Scientist: This site on the chaperone modulator CbpM is a largely greasy helical surface, interrupted by polar and charged side chains. How does a helical minibinder cover the grease while satisfying the polar groups?

The target sequence: MQGGDAVPLTLQDIVEQTRAAGLEISETEVRSYVSENWVLAEVREDTYYFDEADAARVKLIVELKRDMAVNDEAVPVILNLLDQLYGMREVLEDIGLAVERLPPSLRRELEDCLARVPGKS

The starting binder: MSFFDELYDKSMRLFEEVYEALDKEDDDDDGIRRKRRKLLRYIKREIKKNIEELKKVEKVLKKHLSPEDFEKVMKIFKKLFGKLLFRQ

Structure prediction before any mutation:
Amino acid sequence: MQGGDAVPLTLQDIVEQTRAAGLEISETEVRSYVSENWVLAEVREDTYYFDEADAARVKLIVELKRDMAVNDEAVPVILNLLDQLYGMREVLEDIGLAVERLPPSLRRELEDCLARVPGKS
Amino acid sequence: MSFFDELYDKSMRLFEEVYEALDKEDDDDDGIRRKRRKLLRYIKREIKKNIEELKKVEKVLKKHLSPEDFEKVMKIFKKLFGKLLFRQ
Repeated sequence: MQGGDAVPLTLQDIVEQTRAAGLEISETEVRSYVSENWVLAEVREDTYYFDEADAARVKLIVELKRDMAVNDEAVPVILNLLDQLYGMREVLEDIGLAVERLPPSLRRELEDCLARVPGKS
Repeated sequence: MSFFDELYDKSMRLFEEVYEALDKEDDDDDGIRRKRRKLLRYIKREIKKNIEELKKVEKVLKKHLSPEDFEKVMKIFKKLFGKLLFRQ
């Protein structure tokens, strides 16, 4: 097993990446998303840290609120549904990783079922 | 009725709640409505696609595994998807 060493993103990084995508947001708004549990940030010494999936999630929330005028009651419902979709995809990917431990005939058939090509895992 | 048929039904019920909530805001302009419908169409397509893939996996596993091993795997799926469905 290989230890991960991902570089975490700060609040400022989230704001900068979101603005680069053409979506205006403030640090205060990102903090509000965390307090509402719309985004789950890692907290170290009272400082928030995010990964790339969190950055994508913030961009999505801004799009929902600004571009689609989604009200605050509907945001968590939509996020919940998207989490179910992501969870389903995650299970499919985990099955793909486990396939290498299966008998060859079963492995071949499961690989055919999982023939979604994500590019690089 | 398989577990993944139940998962599909639950996901579609949540989808319909989102659809109805967004559709009741009819006074929004056409640009906003178009973006909402595009998102909703994407979500619906992805639910169907993921469930169909999971059902194909289930069929292959049922064909190749003993009944005991198949049930063990299905219990794992139920635990994993149970966590998703009840995430708070």

Colleague: Every structure and binding verdict here comes from computation, with no measurements behind it. Each design is compared with the parent sequence, the best so far, and edits always name binder residues.

Scientist: Binder L7, in helix 1, rests on target M88. R36, in helix 2, lies against target M68 and hydrogen-bonds to the backbone there and at A69. Does L7R/R36Y help or hurt?

Colleague: It hurts badly in the prediction, and no reliable complex emerges. Charge beside methionine or the loss of arginine's hydrogen bonds could be responsible.

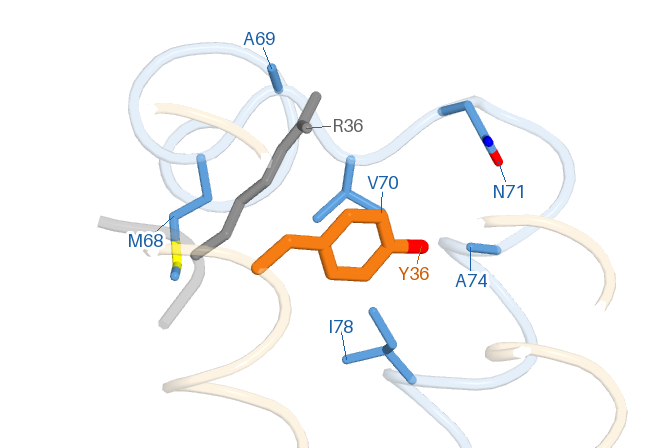
R36Y near target M68, A69 and V70, with the old side chain gray, the new one orange and target residues blue. Each close-up shows one of several predicted models, with close polar atoms joined by dashes; the description keeps to bonds found in a majority of the models.

Scientist: Binder K49 has no stable contact, while F81, in helix 3, covers target M88 and V91. Is K49N/F81L tolerated without loss of affinity?

Colleague: No, predicted affinity falls. N49 stays unengaged, L81 keeps only target V91, and binder I51 also loses target M88. Leucine may be too small, though the edits aren't separated.

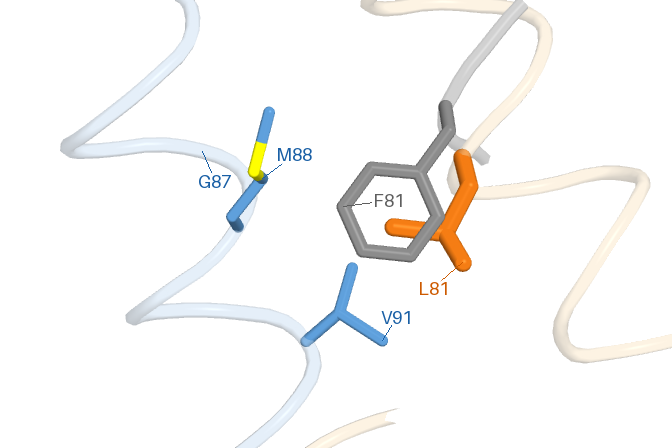
F81L beside target G87, M88 and V91.

Scientist: Binder F15 touches target L81, E53 touches target L92, V60 meets target E109 and L110, and L84 lies over target G87. Is F15Y/E53K/V60I/L84K likely to gain or lose affinity?

Colleague: Likely neither. Y15 and K53 keep their partners, I60 adds target C113, and K84 shifts to a salt bridge with target E90. The new contacts bring no apparent net benefit, so the parent sequence stays.

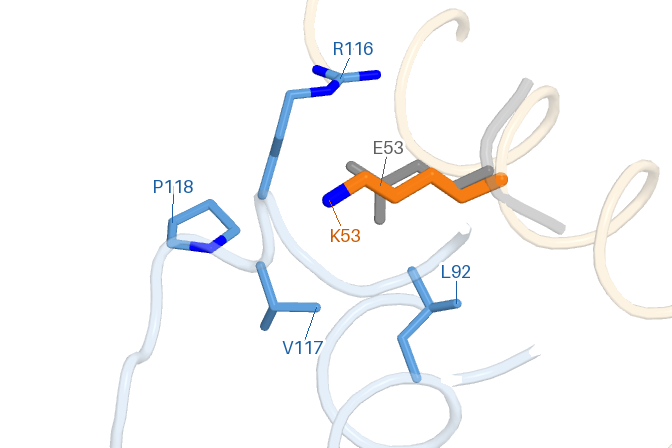
E53K near target L92, R116 and V117.

Scientist: Binder F15 sits on target L81, and L54, in helix 2, on target M88 and L92. Is the binder improved by F15I/L54D?

Colleague: It appears not; predicted binding worsens sharply, with no dependable pose. Burying aspartate against greasy side chains is probably costly, although losing the ring at 15 may contribute.

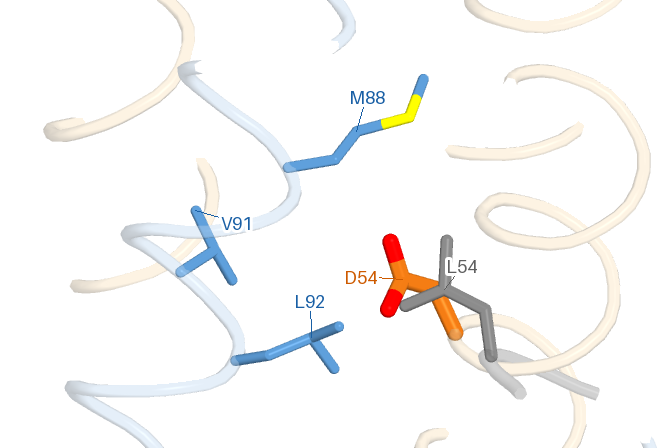
L54D facing target M88, V91 and L92.

Scientist: Binder R87, in the tail, only grazes target D83. Is binding lost with R87K?

Colleague: No, the model preserves it. Lysine has no lasting contact, suggesting that the original one matters little.

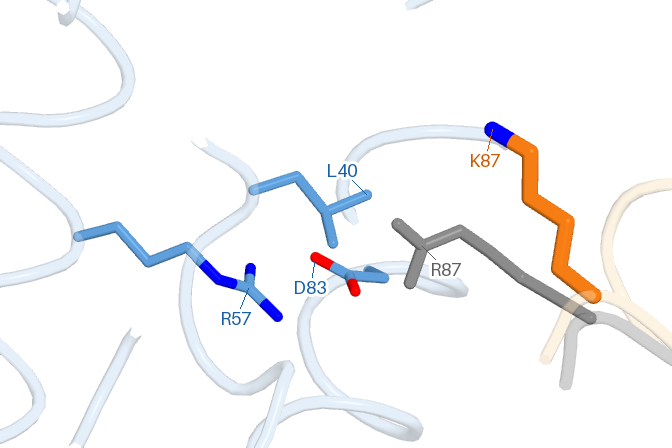
R87K with target L40, R57 and D83.

Scientist: Binder F77, in helix 3, leans on target V91 and I95. If we introduce F77I, should we expect improvement?

Colleague: No, expect a decline. Isoleucine retains target I95 but loses V91, and binder L14 leaves target N80. The broad ring probably fills this space better.

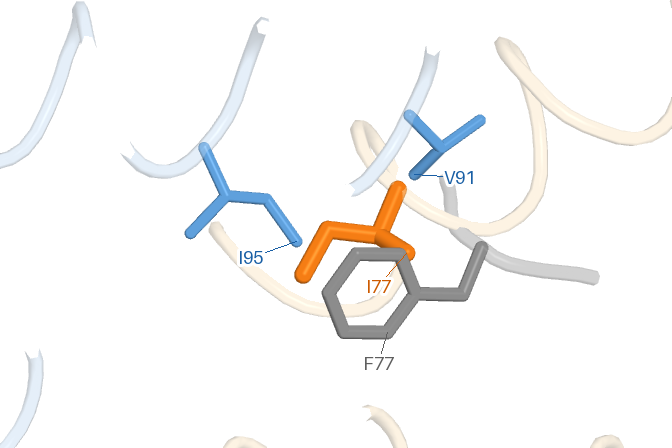
F77I beside target V91 and I95.

Scientist: Binder I47 contacts target L85, and E53 target L92. Binder F81 covers target M88 and V91, and binder L85 meets target Q84. Does I47L/E53D/F81Q/L85M help or hurt?

Colleague: It's predicted to hurt. L47 adds target M88, D53 adds target L114, and M85 keeps its partner, but Q81 merely brushes the surface. Both designs lacking F81 decline, which implicates the ring without isolating it.

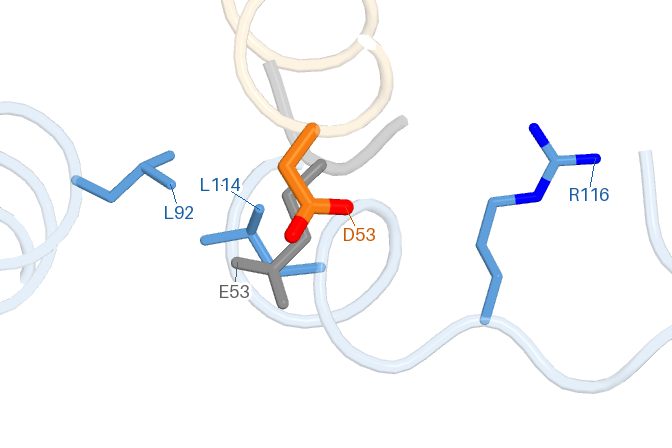
E53D near target L92, L114 and R116.

Scientist: Back to binder L54, against target M88 and L92. Is L54W tolerated?

Colleague: No, predicted affinity drops steeply, and the model finds no convincing pose. Tryptophan is hydrophobic too, so this position probably demands a close fit as well.

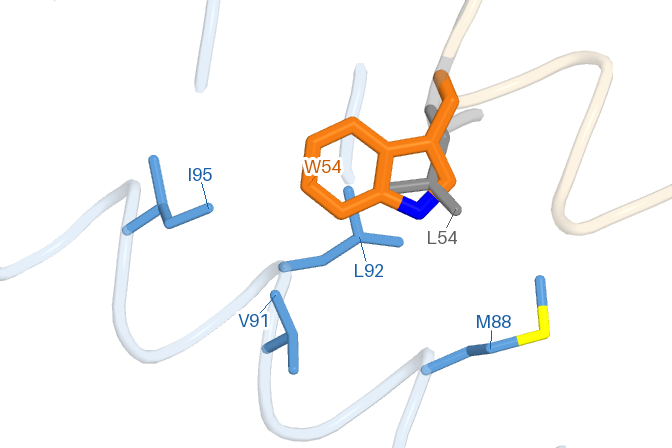
L54W among target M88, V91, L92 and I95.

Scientist: In helix 2, binder V57 touches target L110, and V60 touches target E109 and L110. In helix 3, L84 and L85 meet target G87 and Q84, respectively. Assess V57I/V60D/L84K/L85H for a gain or loss.

Colleague: Likely a large loss. I57 moves to target V117, and D60 just skims target C113. K84 pairs with target E90, and H85 keeps target Q84. Binder K63 and H64 lose their polar bonds to target E109, perhaps because aspartate repels that glutamate.

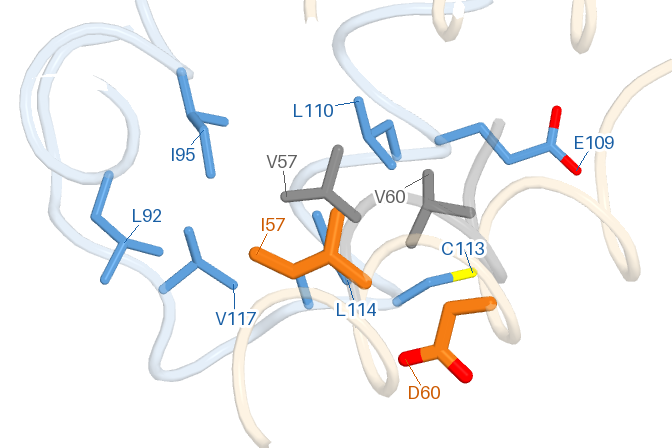
V57I and V60D near target E109, L110, C113 and V117.

Scientist: In helix 1, binder S11 hydrogen-bonds to target Q84, and E17 has no regular partner. Does S11Q/E17Q improve the binder?

Colleague: It appears so, and this becomes the parent sequence. Q11 keeps the hydrogen bond and reaches target M88, as does binder L84, while Q17 grazes target V77. Some packing disappears elsewhere. Glutamine's reach may help, but neither edit can claim the predicted gain alone.

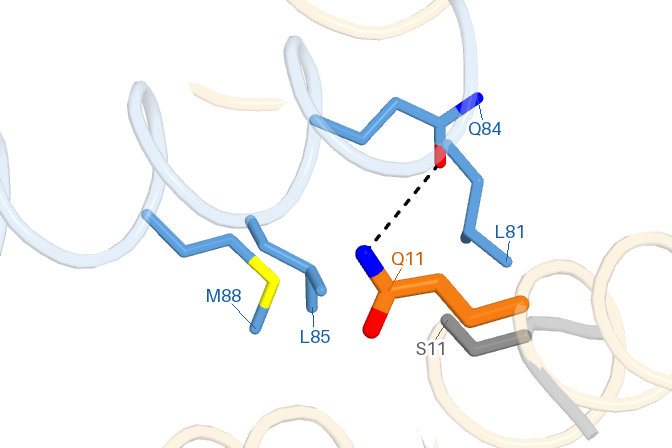
S11Q beside target L81, Q84 and M88.

Scientist: Binder F77 now rests on target I95. Is binding lost with F77R?

Colleague: Yes, predicted binding declines. Arginine touches target V91 instead, and contacts along binder helix 2 rearrange. As with isoleucine, the flat nonpolar ring seems to be missed.

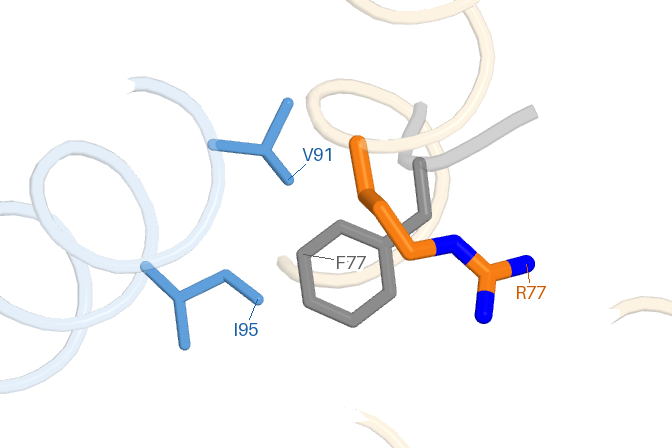
F77R beside target V91 and I95.

Scientist: Binder L85 lies against target Q84. Should we expect L85V to improve things?

Colleague: Yes, improvement is expected, and the edit is carried forward. Valine keeps that contact. Elsewhere, binder K35 forms a salt bridge with target D67, Y42 hydrogen-bonds to target R89, and L39 meets target I78, while some packing on target M88 goes. A smaller side chain may let the binder settle differently; the local contact doesn't explain the gain.

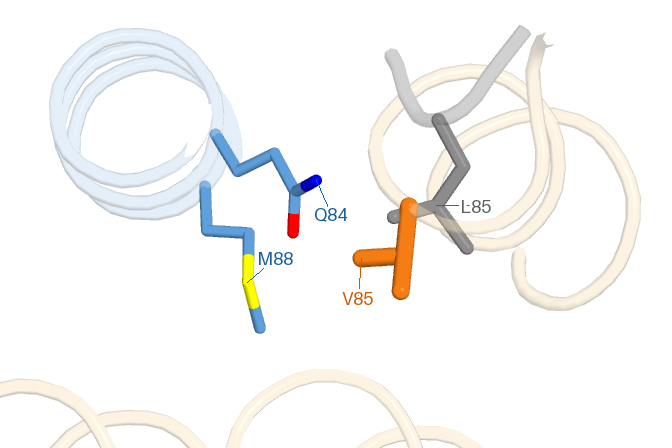
L85V near target Q84 and M88.

Scientist: Binder V57 now hardly reaches target L110 and L114. Does V57M help or hurt?

Colleague: Neither, in the prediction. Methionine settles against target I95, apparently an even trade, so valine stays.

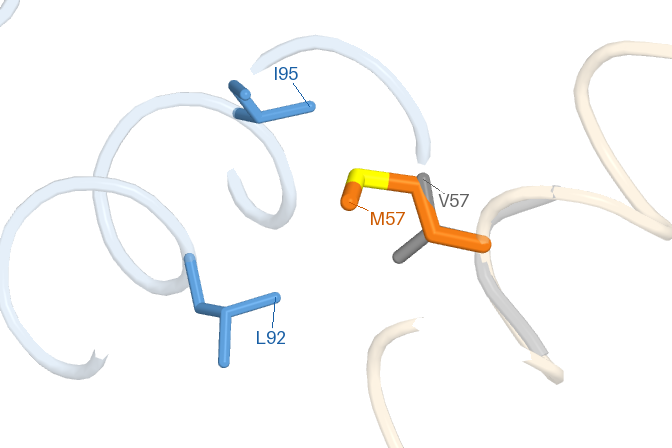
V57M near target L92 and I95, with the old binder laid onto the new pose.

Scientist: Binder L14 contacts target L81. E46 lies on target L85 and pairs with target R89, I47 brushes target L81 and L85, and K49 is free. Is L14F/E46D/I47L/K49P tolerated?

Colleague: No, the predicted loss is severe, with no credible complex. Proline probably disrupts helix 2, though a shortened acid at 46 or crowding at 14 could also matter.

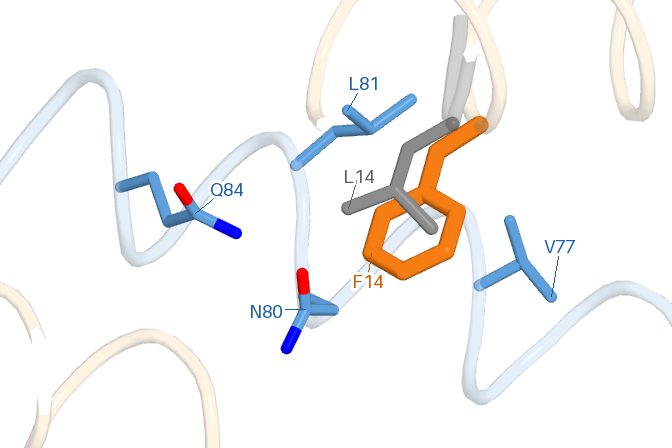
L14F among target V77, N80, L81 and Q84.

Scientist: Binder L14 touches target L81, N50 touches target M88 and L92, E53 also meets target L92, and the terminal Q88 is free. Is L14Q/N50L/E53K/Q88N likely to gain or lose affinity?

Colleague: Likely to gain, giving a new parent sequence. Q14 keeps its packing and hydrogen-bonds to target Q84. L50 spans target M88, R89 and L92, a stretch that plausibly suits leucine. K53 adds packing and a backbone hydrogen bond at target L114, and N88 stays free. Binder A21 engages target N71 and E73, although K35's salt bridge goes. Credit belongs to the set, especially as E53K also appears in an earlier neutral design.

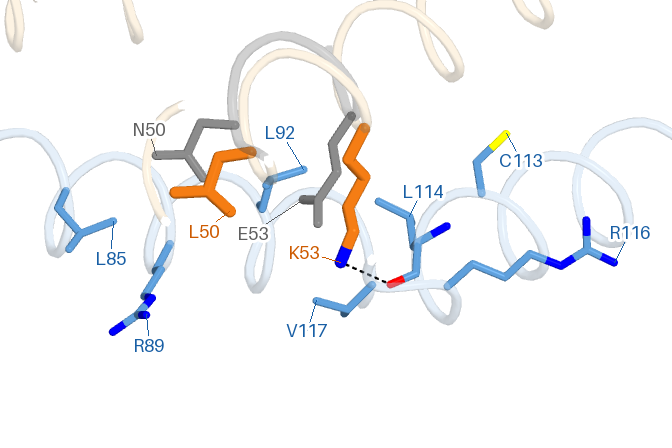
E53K and N50L near target L85, R89, L92 and L114.

Scientist: Binder L22 covers target V70 and A74, I32 covers target M68 and A69, L54 meets target L92, and L65 grazes target L106. Is the binder improved by L22R/I32K/L54N/L65K?

Colleague: It appears not; modelled binding is far weaker, without a trustworthy pose. Making all these greasy side chains polar may undermine both interface and fold.

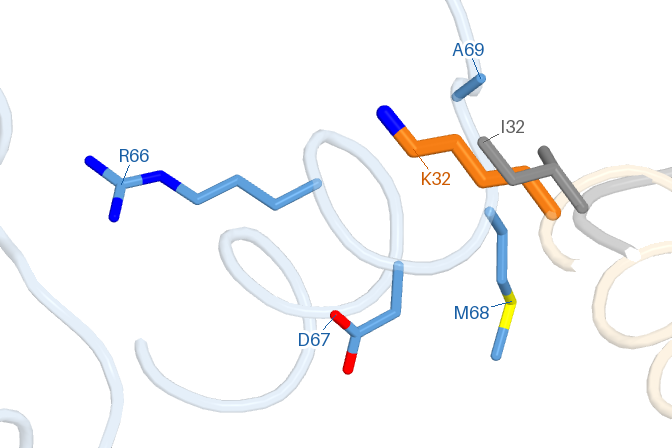
I32K near target D67, M68 and A69.

Scientist: Binder D26 is in a loop with no stable target contact, and L84 lies on target G87 and M88. Is binding lost with D26P/L84I?

Colleague: No, it's predicted to hold, so the parent sequence stands. P26 remains unengaged, and I84 adds target Q84 to the old contacts. A loop probably accommodates proline more easily than a helix does.

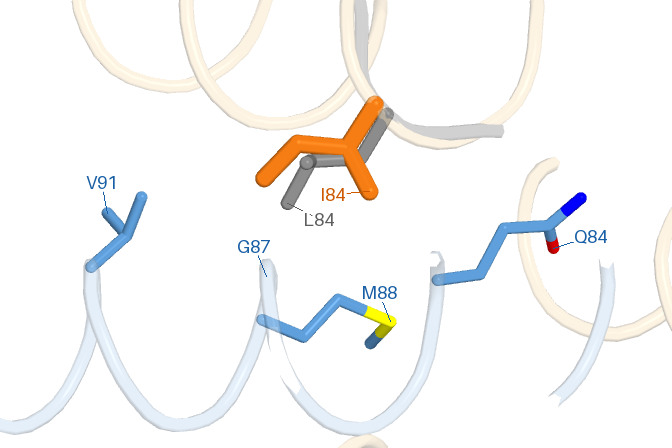
L84I beside target Q84, G87 and M88.

Scientist: Binder Q11 hydrogen-bonds to target Q84, and L84 still covers target G87 and M88. Should we expect improvement from Q11G/L84F?

Colleague: No, expect a steep decline. F84 adds target Q84 and V91, but G11 loses contact, and binder A21 and K24 let go of target E73. Glycine removes a hydrogen bond and may loosen helix 1, or the ring may shift the binder.

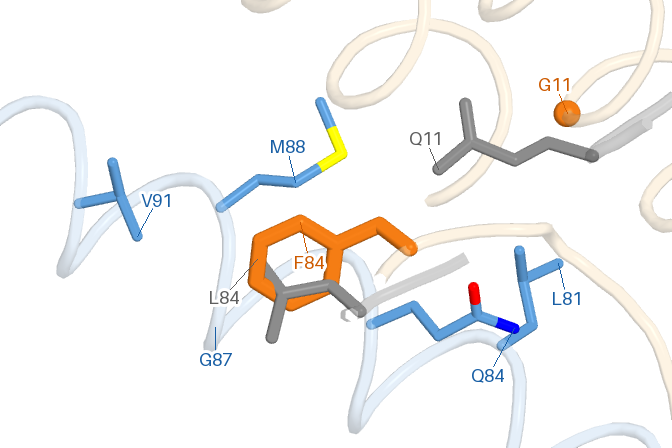
L84F and Q11G near target Q84, G87, M88 and V91.

Scientist: Binder K48, in helix 2, has no steady partner on the target. Does K48Y help or hurt?

Colleague: Neither, by the prediction. Binder E25 gains a hydrogen bond to target N71, but tyrosine itself stays clear of the target, which probably explains the indifference.

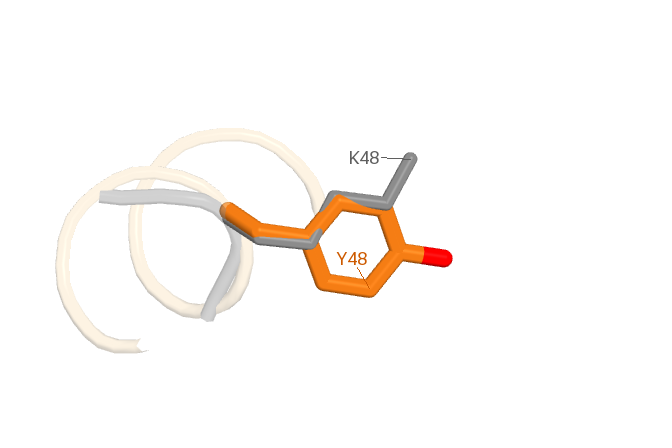
K48Y, with no target residue close enough to draw.

Scientist: Which design comes out best overall?

Colleague: The one carrying S11Q/L14Q/E17Q/N50L/E53K/L85V/Q88N. Its modelled interface is confident, and it is predicted to bind far better than the start.

Its sequence: MSFFDELYDKQMRQFEQVYEALDKEDDDDDGIRRKRRKLLRYIKREIKKLIEKLKKVEKVLKKHLSPEDFEKVMKIFKKLFGKLVFRN

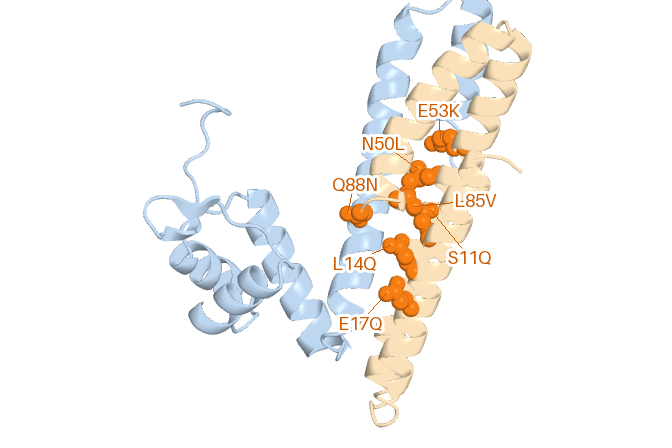
The whole final complex, with the target pale blue, the binder pale orange and side chains differing from the start as orange spheres.

Scientist: So what does this target want from a binder?

Colleague: The predictions favor well-fitted hydrophobic side chains along target M88, V91, L92 and I95: leucine at binder 54, phenylalanine at 77 and probably 81, and leucine at 50 as part of a combination. At binder 85 they prefer valine to leucine. Binder V18, L22 and I32 cover the greasy surface from target M68 to I78.

Around that core, the favored design places polar partners: glutamines at binder 11 and 14 for target Q84, E46 and Y42 for target R89, K63 and H64 for target E109, and K53 and R36 for exposed target backbone.

The predictions argue against bulk at binder 54 and losing the ring at 77. Less certainly, since the edits come in groups, they disfavor charge on the greasy patches, an acid beside target E109, and proline or glycine within the helices. Extra contacts alone do not ensure better predicted binding.